The target is the Activator of Hsp90 ATPase homologue 1/2-like C-terminal domain-containing protein from Corynebacterium.

Target sequence: MDPATITLTVQLPTTPTRAFRALTRSSQLRQWFGDVLDYDRSLLVFGAGRQLTFISDGTIGQGQVTVFRPPSVLEYSWNNETLRFDLDAEGEETSLTFTNTIHGAEAAVIADAAGPEWEEALDRLRALFIEPPTTVDSGGVE

Starting nanobody, numbered sequentially: QVQLQESGGGLVQAGGSLRLSCAASGSISRILYMGWYRQAPGKQREFVAISLPEITDYAGSVKGRFTISRDNAKNTVYLQMNSLEPEDTAVYYCNVRKFLFNYWGQGTQVTVSA

The predicted pose of the binder on its target:
Amino acid sequence: MDPATITLTVQLPTTPTRAFRALTRSSQLRQWFGDVLDYDRSLLVFGAGRQLTFISDGTIGQGQVTVFRPPSVLEYSWNNETLRFDLDAEGEETSLTFTNTIHGAEAAVIADAAGPEWEEALDRLRALFIEPPTTVDSGGVE
Amino acid sequence: QVQLQESGGGLVQAGGSLRLSCAASGSISRILYMGWYRQAPGKQREFVAISLPEITDYAGSVKGRFTISRDNAKNTVYLQMNSLEPEDTAVYYCNVRKFLFNYWGQGTQVTVSA
């Protein structure tokens, strides 16, 4: 049974080190990764071989960091899927390639459905590094 | 919280039919898909059928015999199971996916006797 893969690339106007921090710090993950995850109760401490616990609406998922090479590579399992981020410096910017590997007979259908969700998430990630408007907003969280 | 309630399981002779239902309620916005999985004793849970807005798909072992359908007004999916075989005996689980999370019902037993 062949796995299916989602591969997306986004240009981030930041360094690989700052981009990698946004992939691994809970305070930054909560800004872009997705609002379904309970960031307060999940165990999202990234490091070589570290175990991860994902919590959403009472559902618990497990993962493990399988590649940890800051600032260039982060890969971890998410239940039976794999999430991988490759960061390459490109001048003063970073090219981030996201790869999601999905297993099972239904993998191709799931990948096609999930791709737009990941595009949306990566757009939010990119937005973290775009300079805010010159007008300070009273509710303005960077 | 997503809540899933399955019904329709039971005992049936080989060649017979059953119709499973799964109603989703609670935090049901942004559901990516709904589907059915099954787990026979001593085996891993396996895919049966998946329903997305534009696409349905089936495990090879059930194609032509099983049909998934959805009533969007009720947030309910159905699994029509025809030409049942003893090998279809399993606990059938409703599945809903939101983003990276899969939510599961309690399961409904289907038993197919020879």
């Amino acid at each position: 049974m062949d796995p299916a893969t989602i591969t997306l690339t986004v240009q981030l106007p930041t360094t690989p080190t700052r981009a990698f921090r946004a992939l691994t710090r809970s305070s930054q993950l909560r800004q872009w990764f997705g609002d379904v995850l309970d960031y307060d109760r999940s165990l999202l401490v990234f490091g070589a071989g570290r175990q991860l616990t994902f919590i959403s609406d009472g559902t618990i998922g497990q993962g493990q960091v399988t590649v940890f090479r800051p600032p260039s590579v982060l890969e971890y399992s998410w239940n039976n899927e794999t999430l991988r981020f490759d960061l390459d410096a490109e001048g003063e910017e970073t090219s981030l390639t996201f790869t999601n590997t999905i297993h099972g007979a239904e993998a191709a259908v799931i990948a096609d459905a999930a791709g737009p969700e990941w595009e949306e998430a990566l757009d939010r990630l990119r937005a973290l590094f775009i300079e805010p408007p010159t007008t300070v907003d009273s509710g303005g969280v960077e | 919280q997503v809540q899933l309630q399955e019904s329709g399981g039971g005992l049936v002779q080989a060649g017979g039919s059953l119709r499973l239902s799964c109603a989703a309620s609670g935090s049901i916005s942004r559901i990516l898909y709904m589907g059915w999985y099954r787990q026979a004793p001593g085996k891993q849970r396996e895919f049966v059928a998946i329903s997305l807005p534009e696409i349905t798909d089936y495990a090879g072992s059930v194609k032509g015999r099983f049909t998934i359908s959805r009533d969007n007004a009720k947030n309910t999916v159905y699994l029509q199971m025809n030409s049942l075989e003893p090998e279809d005996t399993a606990v059938y689980y409703c599945n809903v996916r939101k983003f990276l999370f899969n939510y599961w019902g309690q399961g409904t037993q289907v038993t197919v006797s020879a």

All structures and outcomes here are computed by a structural model, and none has been verified by measurement.

## Mutant 1: L52F/F101I

The binder's L52, in CDR2, rests on the target's helical V109 and A113, while its F101, in CDR3, contacts target V36, L37, F54, I55, S56 and W78. The mutant is predicted to bind more weakly than the starting design, which stays the incumbent. F52 reaches only V109, and I101 keeps just V36, S56 and W78. Thinner packing at either site may be responsible.

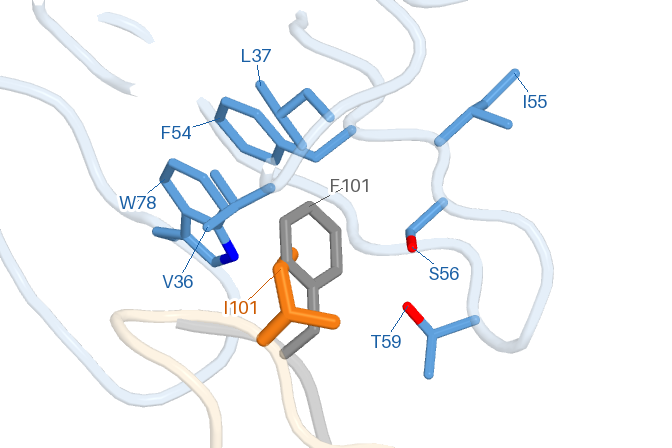
F101I beside target V36, L37, F54 and W78, with the old side chain gray, the new one orange and target residues blue. Throughout, dashed lines are the polar contacts of just the one model drawn; a bond that most other predictions lack is treated as absent in the text.

## Mutant 2: R97I/K98R

In CDR3, R97 forms a salt bridge with target E81, and K98 grazes target D57. Predicted affinity decreases sharply. The model cannot place this binder with confidence, so the new contacts are unknown. Isoleucine cannot pair with a carboxylate, making the lost bridge the likelier cause.

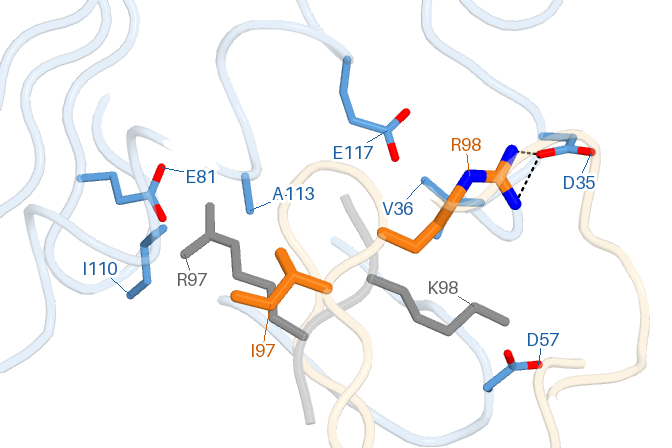
R97I/K98R with target E81 and D57.

## Mutant 3: L32R/Y103K

L32 in CDR1 covers target A113 and A114; Y103 in CDR3 hydrogen-bonds to target S56 and lies against D57 and T59. This pair ranks worse. R32 shifts onto target E117, which loses its salt bridge to the binder's R30, and K103 only brushes target D57 and T59. Long, charged side chains probably fit these surfaces less well.

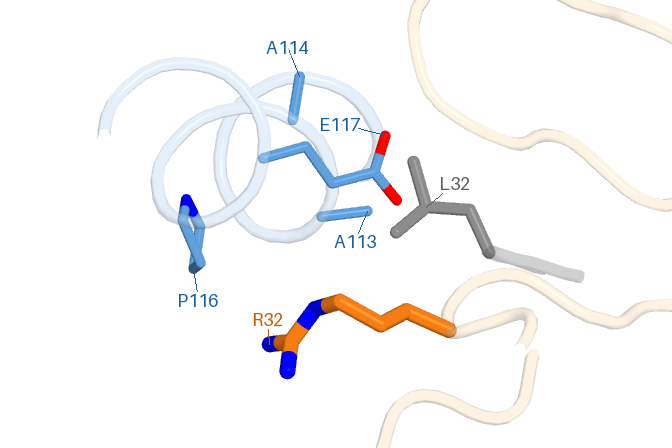
L32R near target A113, A114 and E117.

## Mutant 4: L32S/F101L

These substitutions replace the leucine over target A113 and A114 and the ring beside target V36 and W78. The mutant comes out behind in the prediction. S32 makes little contact, and L101 touches target V36, L37, S56 and T59 but misses W78. Serine may be too small and polar to cover the alanines, although either change could contribute.

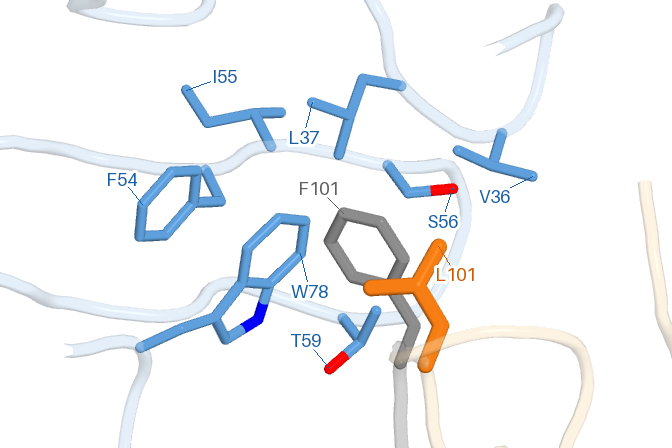
F101L among target V36, L37, S56, T59 and W78.

## Mutant 5: L52I/R97V

L52 sits on target V109 and A113, and R97 pairs with target E81. By the model, the mutant is far less likely to bind, and no reliable pose emerges. L52I is chemically mild, so suspicion again falls on removing the charge at 97.

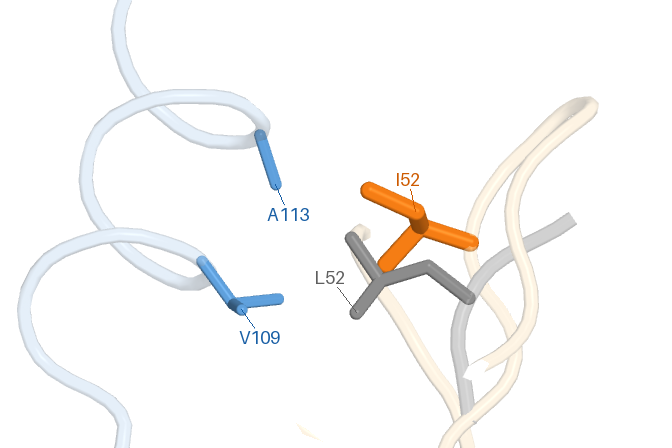
L52I next to target V109 and A113.

## Mutant 6: D57L/R97H

The binder's D57, in CDR2, leans on target V109, while R97 supplies the bridge to target E81. The result ranks far worse, again without a dependable pose. Histidine is shorter than arginine and mostly neutral, so it probably cannot sustain the bridge. The effect of L57 cannot be read separately.

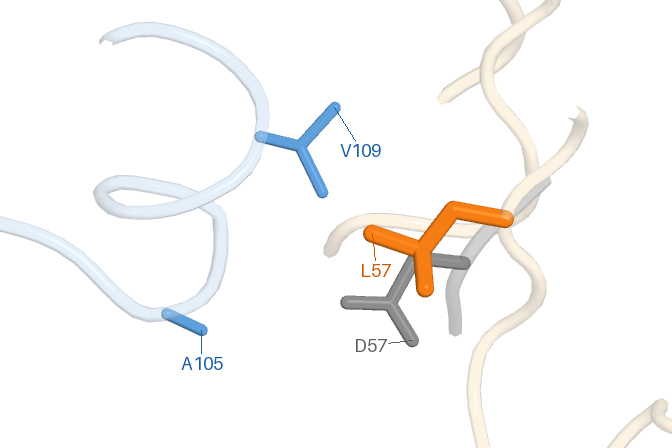
D57L near target A105 and V109.

## Mutant 7: L32M/L100F

L32 covers the target's A113 and A114. L100, in CDR3, nestles among target F33, W78, L83 and W118, with a backbone hydrogen bond to W78. Predicted affinity decreases. M32 trades A114 for E117, while F100 trades W118 for F54 and keeps the hydrogen bond. Both remain hydrophobic, which suggests that shape matters too.

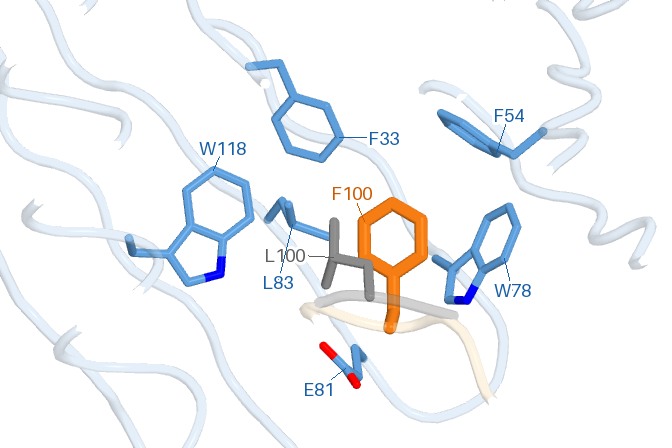
L100F among target F33, F54, W78, L83 and W118.

## Mutant 8: L52F/D57F

Both L52 and the binder's D57 touch target V109, and L52 also reaches A113. The mutant is predicted to bind more tightly and becomes the incumbent. F52 keeps both contacts, F57 spreads across target A105, E106 and V109, and the binder's I50 now meets target E106 and I110. Replacing a carboxylate with a ring plausibly suits this largely nonpolar patch beside an acidic residue, though neither substitution is tested alone.

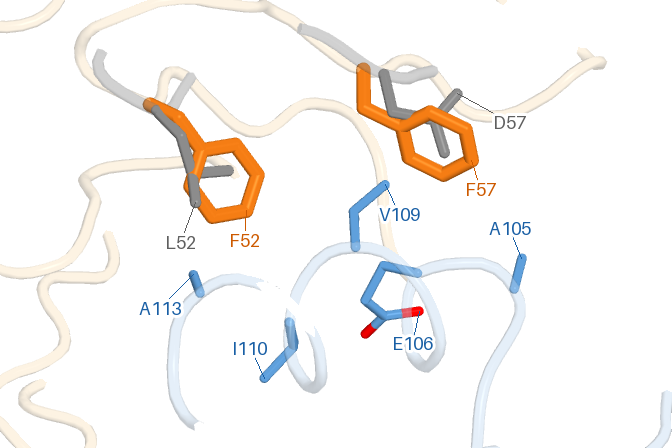
L52F/D57F against target A105, E106, V109 and A113.

## Mutant 9: F101I/N102Q

In the incumbent, F101 contacts target V36, L37, F54, S56 and W78, while N102 hardly reaches target T59. This mutant comes out ahead in the prediction, and both substitutions carry forward. I101 retains V36, L37 and W78, and Q102 gains a backbone hydrogen bond with T59. That bond may offset the smaller side chain at 101. F101I also appears in mutant 1, so its value may depend on the accompanying changes.

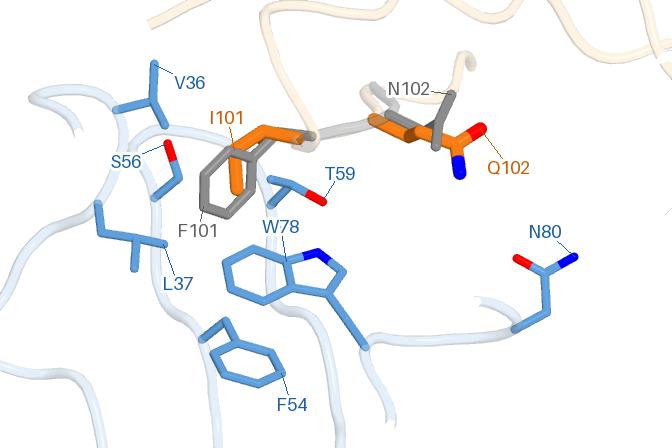
F101I/N102Q with target V36, L37, T59 and W78.

## Mutant 10: I55S/L100I

The binder's I55, in CDR2, has no lasting target contact. L100 touches target F33, W78 and W118, with its backbone bond to W78. The pair ranks better and takes over as incumbent. S55 stays clear of the target, I100 contacts F33, W78 and L83 without the hydrogen bond, and the binder's F99 gains target F33. The branched side chain may seat the loop better, but the contacts do not clearly explain the gain.

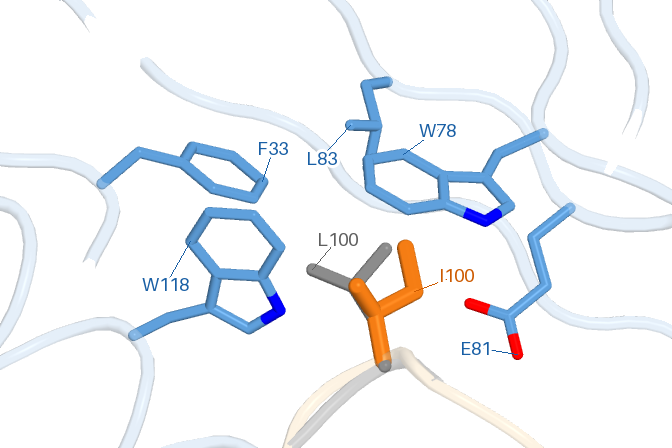
L100I among target F33, W78, L83 and W118.

## Mutant 11: R30Y/F99K

R30 in CDR1 now only skims target E117, whereas F99 in CDR3 is set against target F33, V36, E117 and W118. The mutant is predicted to bind much more weakly. Y30 finds no stable partner, K99 keeps only E117 and approaches the like-charged target R124, and the binder's I100 loses target W78 and L83. Putting a charge in place of a well-packed ring probably disrupts this hydrophobic cluster.

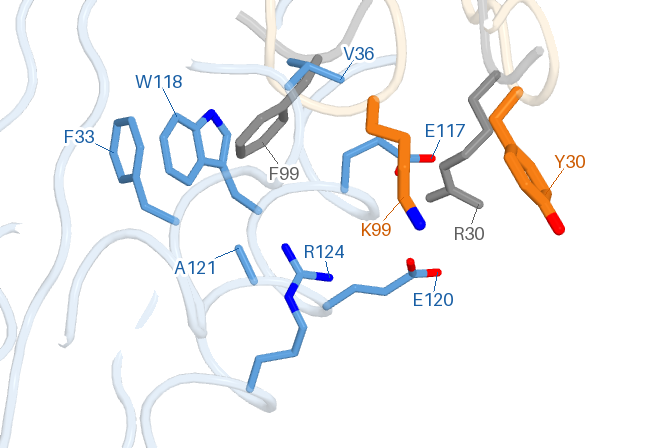
R30Y/F99K with target F33, E117, W118 and R124.

## Mutant 12: F52P/I101F

F52 lies over target V109 and A113, and I101 currently touches target V36, S56 and W78. By the model, this mutant is less likely to bind. F101 adds L37 and F54, but P52 gives up A113 and the binder's I50 loses target I110. Proline may cover the helix poorly or distort CDR2, and the extra contacts at 101 do not rescue the pair.

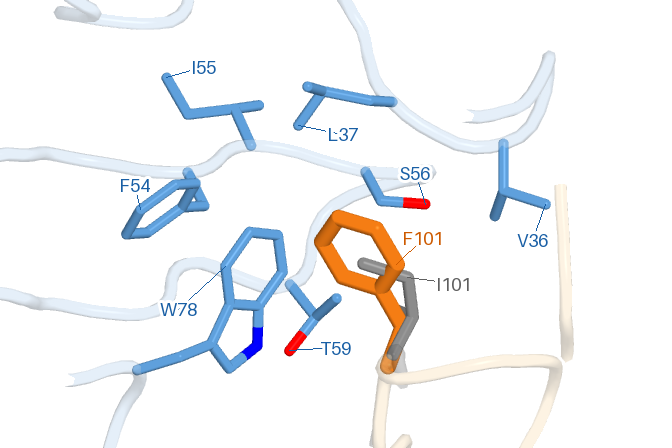
I101F beside target V36, L37, F54, S56 and W78.

## Mutant 13: I100F/Y103W

I100 fits against target F33, W78 and L83; Y103 hydrogen-bonds to target S56 and rests on T59. The mutant falls behind in the prediction. F100 exchanges L83 for W118, and W103 bonds to the backbone of target D57 instead of S56. The neighbouring F99 and I101 lose target F33 and S56 respectively, so the larger rings may displace the loop.

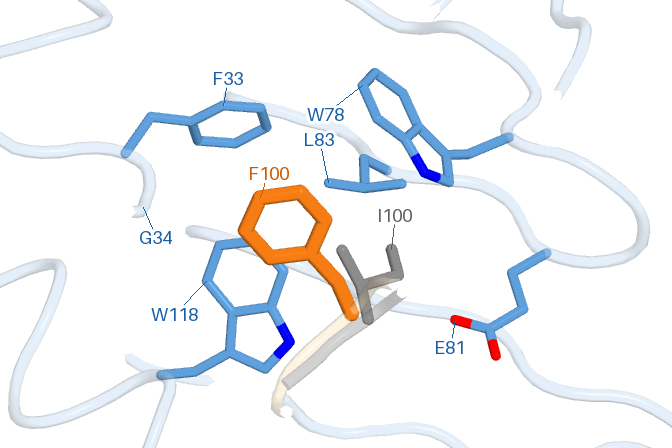
I100F among target F33, W78, L83 and W118.

## Mutant 14: L32E/I50T

L32 contacts target A113 and A114, and I50 in CDR2 contacts E106 and I110 on the same helix. Predicted affinity decreases steeply. E32 lands near the negative charge of target E117, and T50 loses steady contact. Repulsion and lost hydrophobic packing probably combine, even though the binder's R30 regains its bridge to E117.

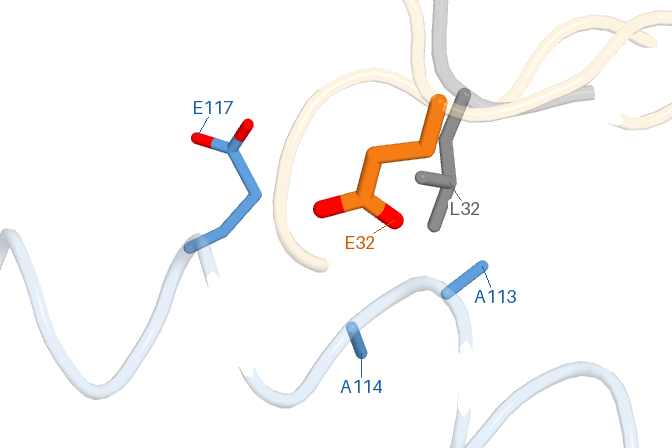
L32E near target A113, A114 and E117.

## Mutant 15: R97K/Y103M

R97 pairs with target E81, while Y103 engages target S56 and T59. This mutant ranks worse. K97 preserves the salt bridge, and the drop is milder than in the mutants lacking that charge. M103 still touches T59 but cannot replace the hydroxyl's bond to S56, and Q102 loses its backbone bond with T59. These missing bonds may explain the result.

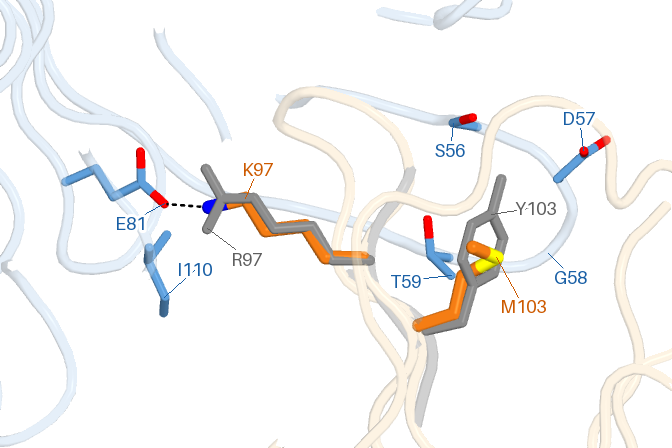
R97K/Y103M with target S56, T59 and E81.

## The resulting design

Mutant 10 is the best overall, carrying L52F/I55S/D57F/L100I/F101I/N102Q. It ranks far better than the start and has a confidently predicted interface.

Final sequence: QVQLQESGGGLVQAGGSLRLSCAASGSISRILYMGWYRQAPGKQREFVAISFPESTFYAGSVKGRFTISRDNAKNTVYLQMNSLEPEDTAVYYCNVRKFIIQYWGQGTQVTVSA

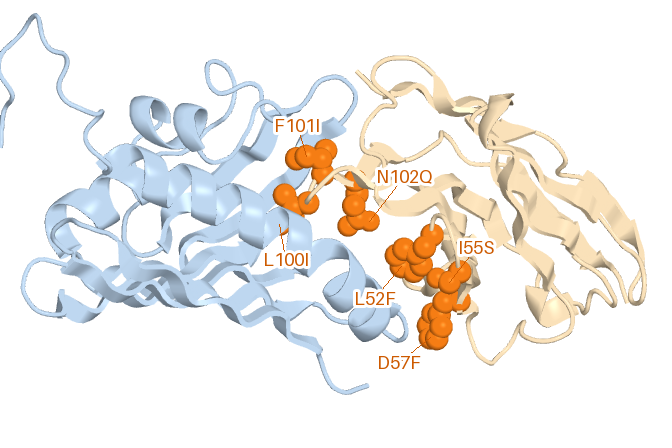
The whole final complex, with the target pale blue, the binder pale orange and side chains that differ from the start as orange spheres.

## What the target wants

Because substitutions come in pairs, preferences at single positions are inferences. In CDR3, the predictions favor arginine at 97 opposite target E81, phenylalanine at 99 against target F33 and W118, and isoleucines at 100 and 101 around target W78. They also favor Q102 and Y103, which hydrogen-bond with target T59 and S56.

Along the target's helix, the predictions favor hydrophobic cover: L32 over A113 and A114, I50 on I110, and phenylalanines at 52 and 57 around V109. The binder's Y33, Y37 and F47 also contact this helix, but their alternatives are untested.

The model most disfavors mutants that remove the positive charge at 97, put lysine at 99, or combine an acid at 32 with a small polar residue at 50. Mutants with phenylalanine at 100, proline at 52, or any tested replacement of L32 or Y103 also rank worse.